# Antibody variants against a ureidoglycine aminohydrolase cupin protein

The target is an (S)-ureidoglycine aminohydrolase cupin domain-containing protein from Pseudomonadota.

Target sequence: MKTVIAFANSTAEPSTYRPAPERILAGDPVQTATLHFTSADGRFSAGTWAAERGTWRVVFTESEFCHLLEGVIVVTDEAGTRTTFRAGDAFVSPAGFTGTWEIVEPARKLFAFYEVPSAPDHP

Starting Fv, numbered sequentially along each chain: VH: EVQLVQSGAEVKKPGSSVKVSCKASGYTLGDYFLSWVRQAPGQGLEWMGVIIAYHLITNYAQKFQGRVTITADESTSTAYMELSSLRSEDTAVYYCARGDKFKRSVLAYWGQGTLVTVSS VL: NFMLTQPHSVSESPGKTVTISCTRSSGTGGLAPVQWYQQRPGSAPTTVIYENDKRPSGVPDRFSGSIDSSSNSASLTISGLKTEDEADYYCQSDDRITLTLVFGGGTKLTVL

Predicted structure:
Amino acid sequence: MKTVIAFANSTAEPSTYRPAPERILAGDPVQTATLHFTSADGRFSAGTWAAERGTWRVVFTESEFCHLLEGVIVVTDEAGTRTTFRAGDAFVSPAGFTGTWEIVEPARKLFAFYEVPSAPDHP
Amino acid sequence: EVQLVQSGAEVKKPGSSVKVSCKASGYTLGDYFLSWVRQAPGQGLEWMGVIIAYHLITNYAQKFQGRVTITADESTSTAYMELSSLRSEDTAVYYCARGDKFKRSVLAYWGQGTLVTVSS
Amino acid sequence: NFMLTQPHSVSESPGKTVTISCTRSSGTGGLAPVQWYQQRPGSAPTTVIYENDKRPSGVPDRFSGSIDSSSNSASLTISGLKTEDEADYYCQSDDRITLTLVFGGGTKLTVL
Repeated sequence: MKTVIAFANSTAEPSTYRPAPERILAGDPVQTATLHFTSADGRFSAGTWAAERGTWRVVFTESEFCHLLEGVIVVTDEAGTRTTFRAGDAFVSPAGFTGTWEIVEPARKLFAFYEVPSAPDHP
Repeated sequence: EVQLVQSGAEVKKPGSSVKVSCKASGYTLGDYFLSWVRQAPGQGLEWMGVIIAYHLITNYAQKFQGRVTITADESTSTAYMELSSLRSEDTAVYYCARGDKFKRSVLAYWGQGTLVTVSS
Repeated sequence: NFMLTQPHSVSESPGKTVTISCTRSSGTGGLAPVQWYQQRPGSAPTTVIYENDKRPSGVPDRFSGSIDSSSNSASLTISGLKTEDEADYYCQSDDRITLTLVFGGGTKLTVL
């Protein structure tokens, strides 16, 4: 029997990590993420994430829904367009997004992502 | 036809560096993730790192951080893996392998491998 | 930051069926989509299963993949074993948090 997963009651373990040093543009953006749920096929996951001040280059391989709970994040795309998100804001980073994330104020967010199936690969 | 053709075998002394090349044909090198994987004699496959050449963005396994550098040259359609401060346990066959445009995880095409022998 | 555990070796007779397991270490969330690679002696690996249960073009349908989310494991099943199936088999998944790839230790399949 399936039941709901309340993040507040989850026993999932957090992971702490940093972007590779060559992707860091400023600061020391230490990140902590907890995956509270992953679907049976592994394509859908949901959890919580936090990051310290810093700026790094990103390439998103999955489409990711983000709901910012605390802090300030500035996302810059390849065209140089900057978008600022604050507590209460929501956004989607689609698969293939390339740009930078700047954590202006230490941030915490809810997220969910979906991994796009591979394109058919013919001989 | 997608092909990855690697440079030839090398014999190196401890403490030196090696740079293995991987020439891509049949696709645009910068549009795909390209990983490097090694295999010591009689051992399993070990992922070293990845590059997305168009964005010059790399990510390395922690074990190799600080010793490995993965680069690419779009004008020659060639990627490179350089491993420094070589030790005898770095003796292995080194492979390049292509991922998917939006995924690094499926290694669909593999180079033929390059044997690097580290001995005195 | 997890490990994938495979049996070191398996053996079975021609025409029979073998199943090779791949289990993620405990204590974390689910398992990202799993790939399986075949490596014959002296050759580069080739993909036989990707994204849990999909076969690349040219891979016979006697190769199949499955996943068991309750045990955080994947399986490669080879039916109708042929002598040319004798090879090393590796599972592989990714760590979505650290953006790294993880290989299992490999399984030597012997066809007797």

All structures and binding outcomes here are computed rather than measured, and come from assessing the interfaces of predicted complexes.

## 1. VH N59L

Is the predicted effect of VH N59L on affinity enhancing, neutral or detrimental?

Detrimental. Asn59 in CDR-H2 only grazes target Ala20, yet with leucine the antibody has no reliable modelled position on the target. A polar side chain may matter here, though so light a contact does not explain the loss.

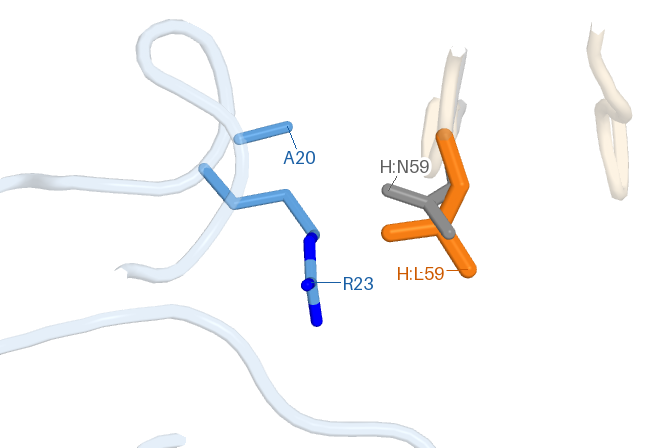
VH N59L near target Ala20 and Arg23, with the old side chain gray, the new one orange and target residues blue. Here and below, any dashes link polar atoms that lie close in one sampled model; the text follows the consensus of the predictions, so the two can differ.

## 2. VL N52K

Can VL N52K be ordered without an expected loss of binding?

No, predicted binding drops sharply. Asn52 in CDR-L2 hydrogen-bonds to the backbone of target Asp41, and the lysine variant yields no dependable complex. Lysine is probably too long to reproduce the short amide's bond to this loop.

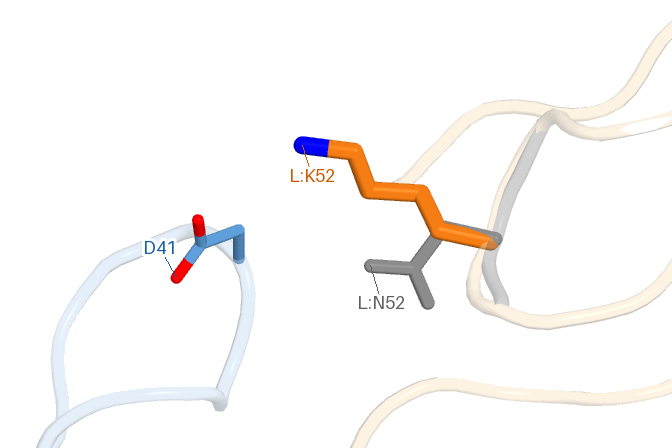
VL N52K beside target Asp41, with the variant laid onto the earlier design's pose.

## 3. VL G30H

Does VL G30H retain less predicted affinity than the best design so far?

Yes, far less. Gly30 in CDR-L1 brushes target Thr38, and with histidine the binding arrangement becomes uncertain. There may be no room for a side chain, or the loop may need glycine's backbone freedom.

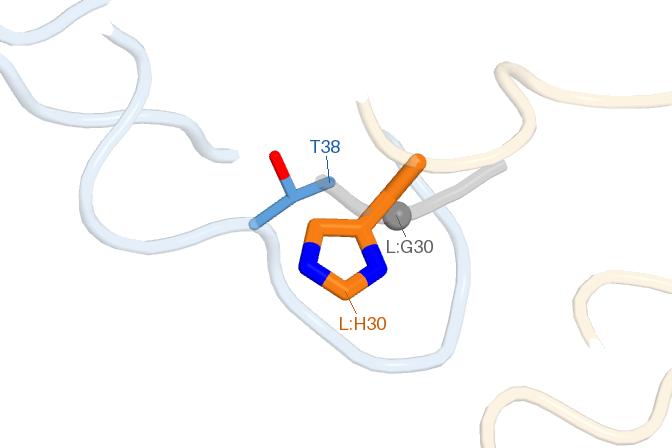
VL G30H beside target Thr38.

## 4. VH Y109N

Does VH Y109N raise, preserve or lower modelled affinity?

It roughly preserves it, and the replacement is not kept. Tyr109 in CDR-H3 has no persistent contact with the target, and asparagine only skims target His122. Elsewhere, VH Ile57 gains packing against target Arg57, without evident benefit.

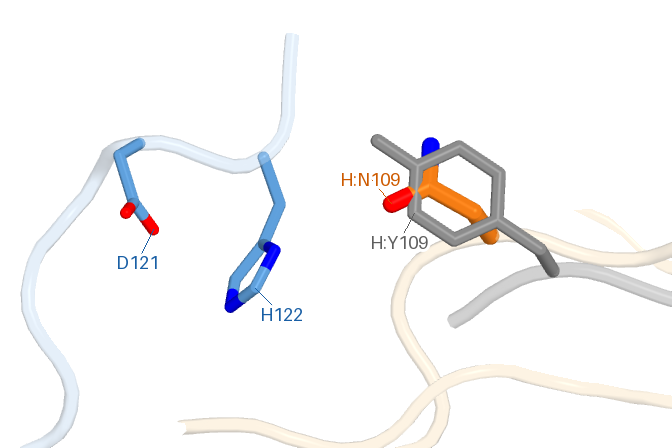
VH Y109N with target Asp121 and His122.

## 5. VL G30D

Is VL G30D a safe order as far as predicted binding goes?

No, binding is expected to fall steeply. Glycine's light touch on target Thr38 again gives way to an uncertain complex. Since histidine and aspartate fare alike despite their different chemistry, losing glycine is the likelier cause than any particular charge.

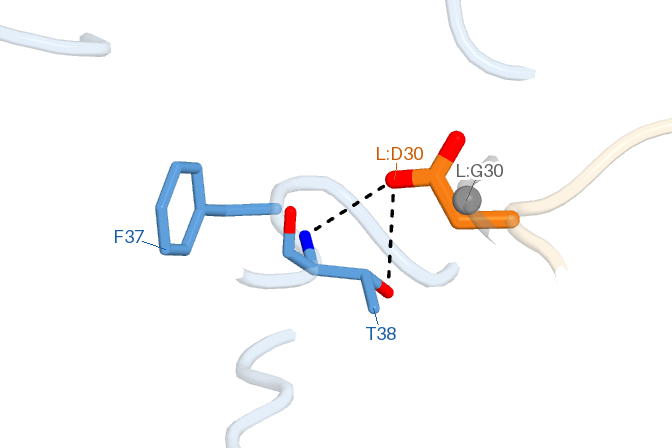
VL G30D with target Phe37 and Thr38.

## 6. VH F33Y

Is VH F33Y predicted to hold the target less tightly than the best design so far?

No, about equally, so the starting design stays. Either ring at this CDR-H1 position rests against target Thr61, which suggests that the hydroxyl is tolerated but adds little. A new hydrogen bond from VH Ser105 to target Glu115 brings no clear advantage.

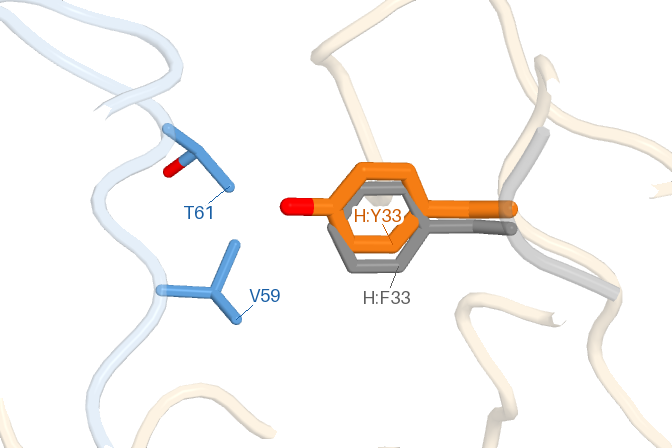
VH F33Y with target Val59 and Thr61.

## 7. VH D100R

How does VH D100R affect computed affinity: is it enhancing, neutral or detrimental?

Enhancing, and it is carried forward. Asp100 in CDR-H3 hydrogen-bonds to target Ser118. Arginine instead bonds to the backbone of target Ala119 and lies against target Asp121, forming a salt bridge. Its reach and positive charge appear to suit this part of the target's C-terminal tail. Meanwhile, VH Ile57 gains packing on target Arg57, and VH Arg104 loses its hydrogen bond to target Thr61.

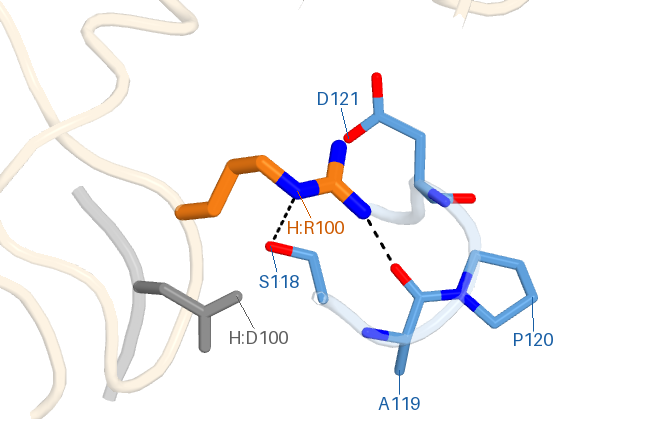
VH D100R with target Ser118, Ala119, Pro120 and Asp121.

## 8. VH F33R

Can VH F33R be added without sacrificing predicted binding?

No, modelled binding drops. Phe33 sits against target Thr61, which arginine scarcely contacts. VH Arg100 also loses its packing on target Asp121, although VH Lys103 gains some on target Glu115. Given that tyrosine is tolerated, position 33 seems to prefer an aromatic face to a flexible, charged chain.

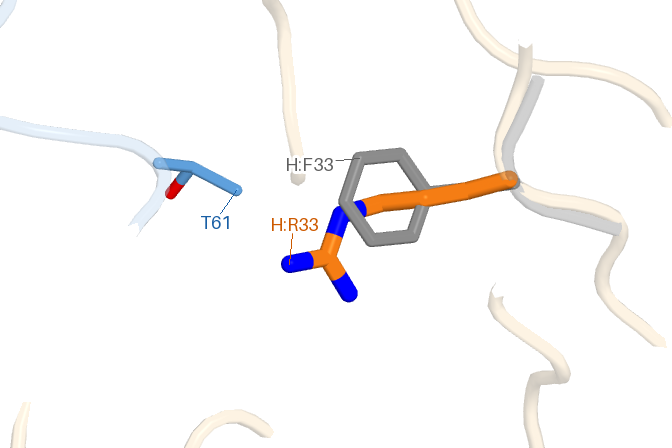
VH F33R beside target Thr61.

## 9. VH K103Y

Does VH K103Y keep less computed affinity than the best design so far?

Yes, it keeps less. Lys103 in CDR-H3 forms a salt bridge with target Glu115, bonds to the backbone of target Val116 and leans on target Ser118. Tyrosine makes no lasting contact, and VH Arg100 stops packing against target Asp121.

These losses apparently outweigh both removing a positive charge near target Arg43 and restoring the bond between VH Arg104 and target Thr61.

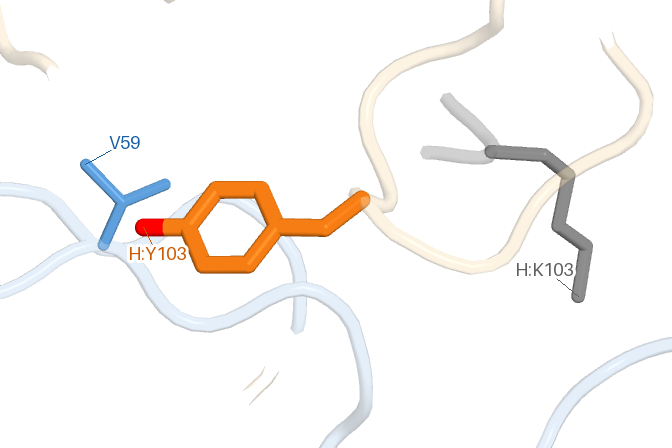
VH K103Y with target Val59, the old binder laid onto the new pose.

## 10. VH Y54K

Is VH Y54K favorable, neutral or unfavorable for predicted affinity?

Favorable, so it joins VH D100R. Tyr54 in CDR-H2 just reaches target Glu78, while lysine has no consistent partner, and VH His55 loses its hydrogen bond to target Thr98. The contacts do not explain the gain. Longer-range attraction to target Glu78 is possible, but no salt bridge appears.

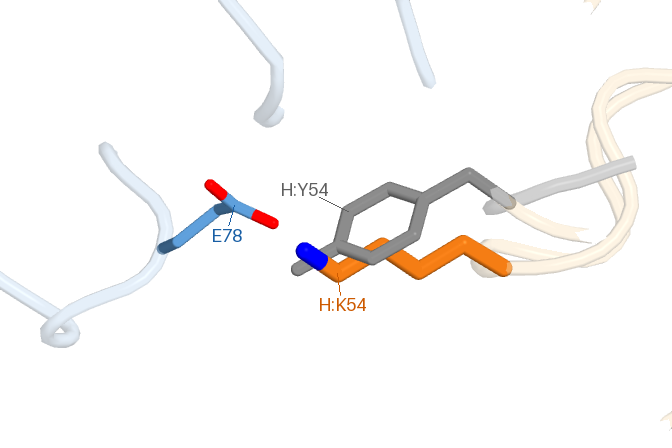
VH Y54K with target Glu78.

## 11. VH R104N

Can VH R104N be ordered with binding expected to stay intact?

No, predicted binding falls a long way. Arg104 in CDR-H3 makes only glancing contact with target Thr61, and asparagine holds no stable contact. The cost may be indirect: VH Leu56 loses its backbone bond to target Arg57, VH Arg100 its bond to target Ala119, and VH Lys103 its packing on target Ser118. New packing of VL Pro33 on target Glu115 and VL Pro56 on target Pro123 does not compensate.

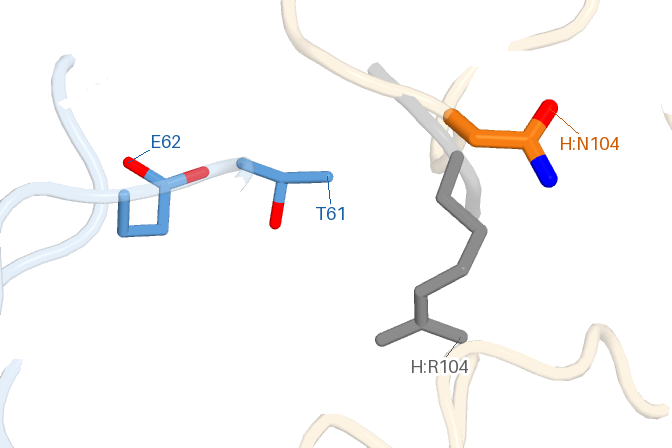
VH R104N with target Thr61 and Glu62.

## 12. VH I57Y

Does VH I57Y have less modelled affinity than the best design so far?

No, it has far more, and it is kept. Like isoleucine, tyrosine at this CDR-H2 position lies against target Arg23 and Val59, but packing on target Arg57 passes to VH Leu56. VH His55 now also meets target Val59, and VH Tyr60 meets target Ala20.

The larger ring plausibly seats this whole stretch better. That seems to outweigh the lost backbone bond from VH His55 to target Arg57, and the lost packing of VH Gln65 on target Pro21 and VL Ile67 on target Asp41.

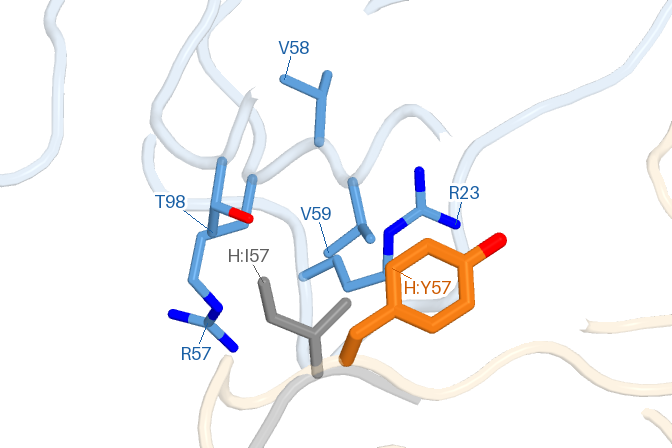
VH I57Y with target Arg23, Arg57, Val58, Val59 and Thr98.

## 13. VH N59P

Should the predicted effect of VH N59P be classed as enhancing, neutral or detrimental?

Strongly detrimental. Asn59 lightly touches target Ala20 and Arg23, and proline keeps only the former. Its neighbors VH Thr58 and Tyr60 lose their hydrogen bonds to target Glu22, and Tyr60 also leaves target Ala20. Proline may distort the backbone, but since leucine also fares worse, asparagine itself probably helps organize this segment.

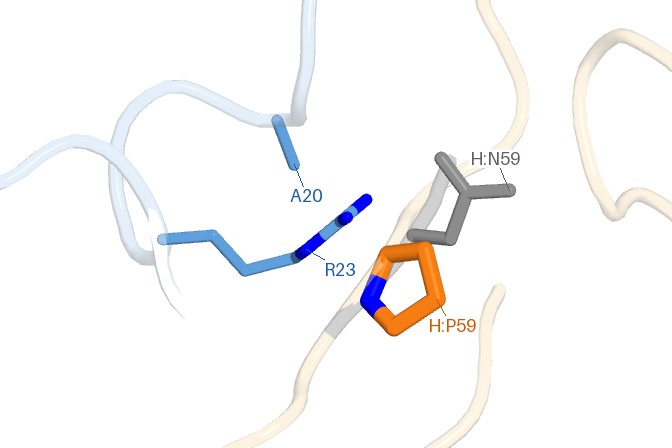
VH N59P with target Ala20 and Arg23.

## 14. VL I97V

Can VL I97V be ordered without worrying about predicted binding?

Yes, binding is expected to hold steady, though the replacement is not adopted. Both side chains at this CDR-L3 position nestle against target Tyr17, Ala33 and Leu35. The smaller valine seems sufficient to cover this hydrophobic patch of strands.

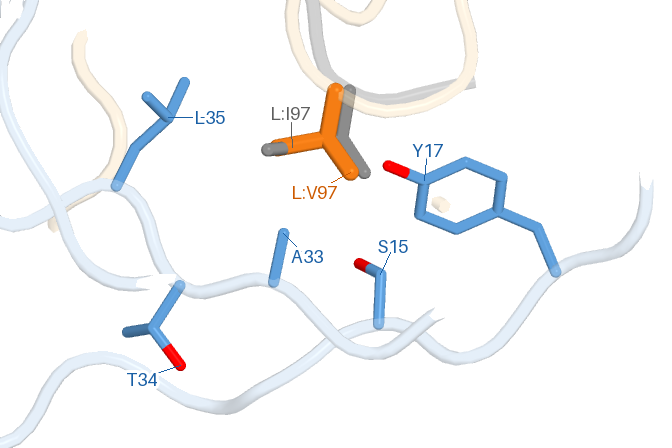
VL I97V with target Ser15, Tyr17, Ala33, Thr34 and Leu35.

## 15. VH T58S

Does VH T58S retain less predicted affinity than the best design so far?

No, it retains about the same, and threonine stays. Thr58 in CDR-H2 hydrogen-bonds to target Glu22, whereas serine bonds through its own backbone to target Arg23. VL Arg96 also loses packing on target Leu35. Exchanging partners on the same short helix looks like an even trade.

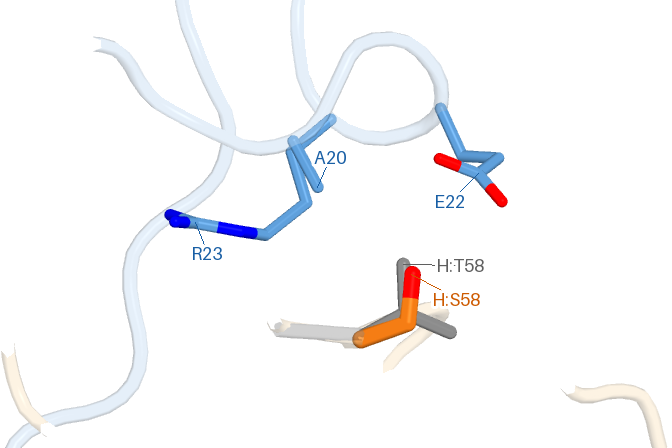
VH T58S with target Ala20, Glu22 and Arg23.

## What the target wants from a binder

The best design overall carries VH Y54K/I57Y/D100R with VL unchanged. Its interface is confidently modelled, and its predicted binding is far better than the starting design's.

Final sequence: VH: EVQLVQSGAEVKKPGSSVKVSCKASGYTLGDYFLSWVRQAPGQGLEWMGVIIAKHLYTNYAQKFQGRVTITADESTSTAYMELSSLRSEDTAVYYCARGRKFKRSVLAYWGQGTLVTVSS VL: NFMLTQPHSVSESPGKTVTISCTRSSGTGGLAPVQWYQQRPGSAPTTVIYENDKRPSGVPDRFSGSIDSSSNSASLTISGLKTEDEADYYCQSDDRITLTLVFGGGTKLTVL

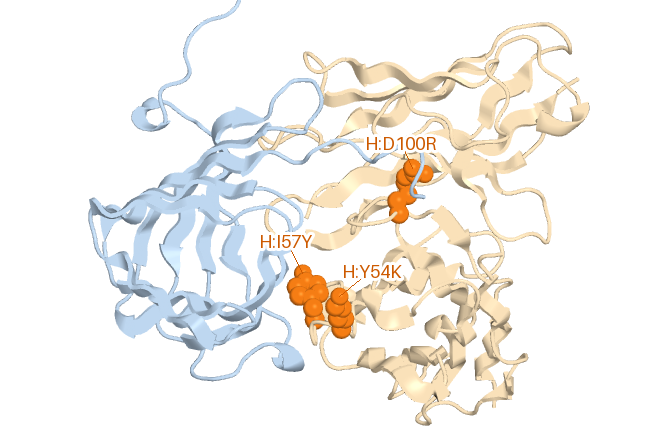
The whole final complex, with the target pale blue, the binder pale orange and the side chains of VH Y54K/I57Y/D100R as orange spheres.

In CDR-H3, the predictions favor long, positive side chains. In the final complex, VH Lys103 pairs with target Glu115 and VH Arg104 with target Glu62. VH Arg100 engages target Ser118 and Ala119, although its earlier salt bridge to target Asp121 does not persist.

They also favor tyrosine at VH 57 against target Arg23 and Val59, an aromatic ring at VH 33 against target Thr61, and lysine over tyrosine at VH 54, for reasons that remain unclear. Threonine or serine serves at VH 58, and isoleucine or valine at VL 97. VL Glu51 and Arg96 form salt bridges with target Arg43 and Glu115 respectively, but no variant tests them.

The predictions argue for keeping VL Gly30, VL Asn52 and VH Asn59, and against placing arginine at VH 33 or removing the charge at VH 103 or 104. As VL Gly30 and VH Asn59 show, a residue that hardly touches the target can still be costly to replace.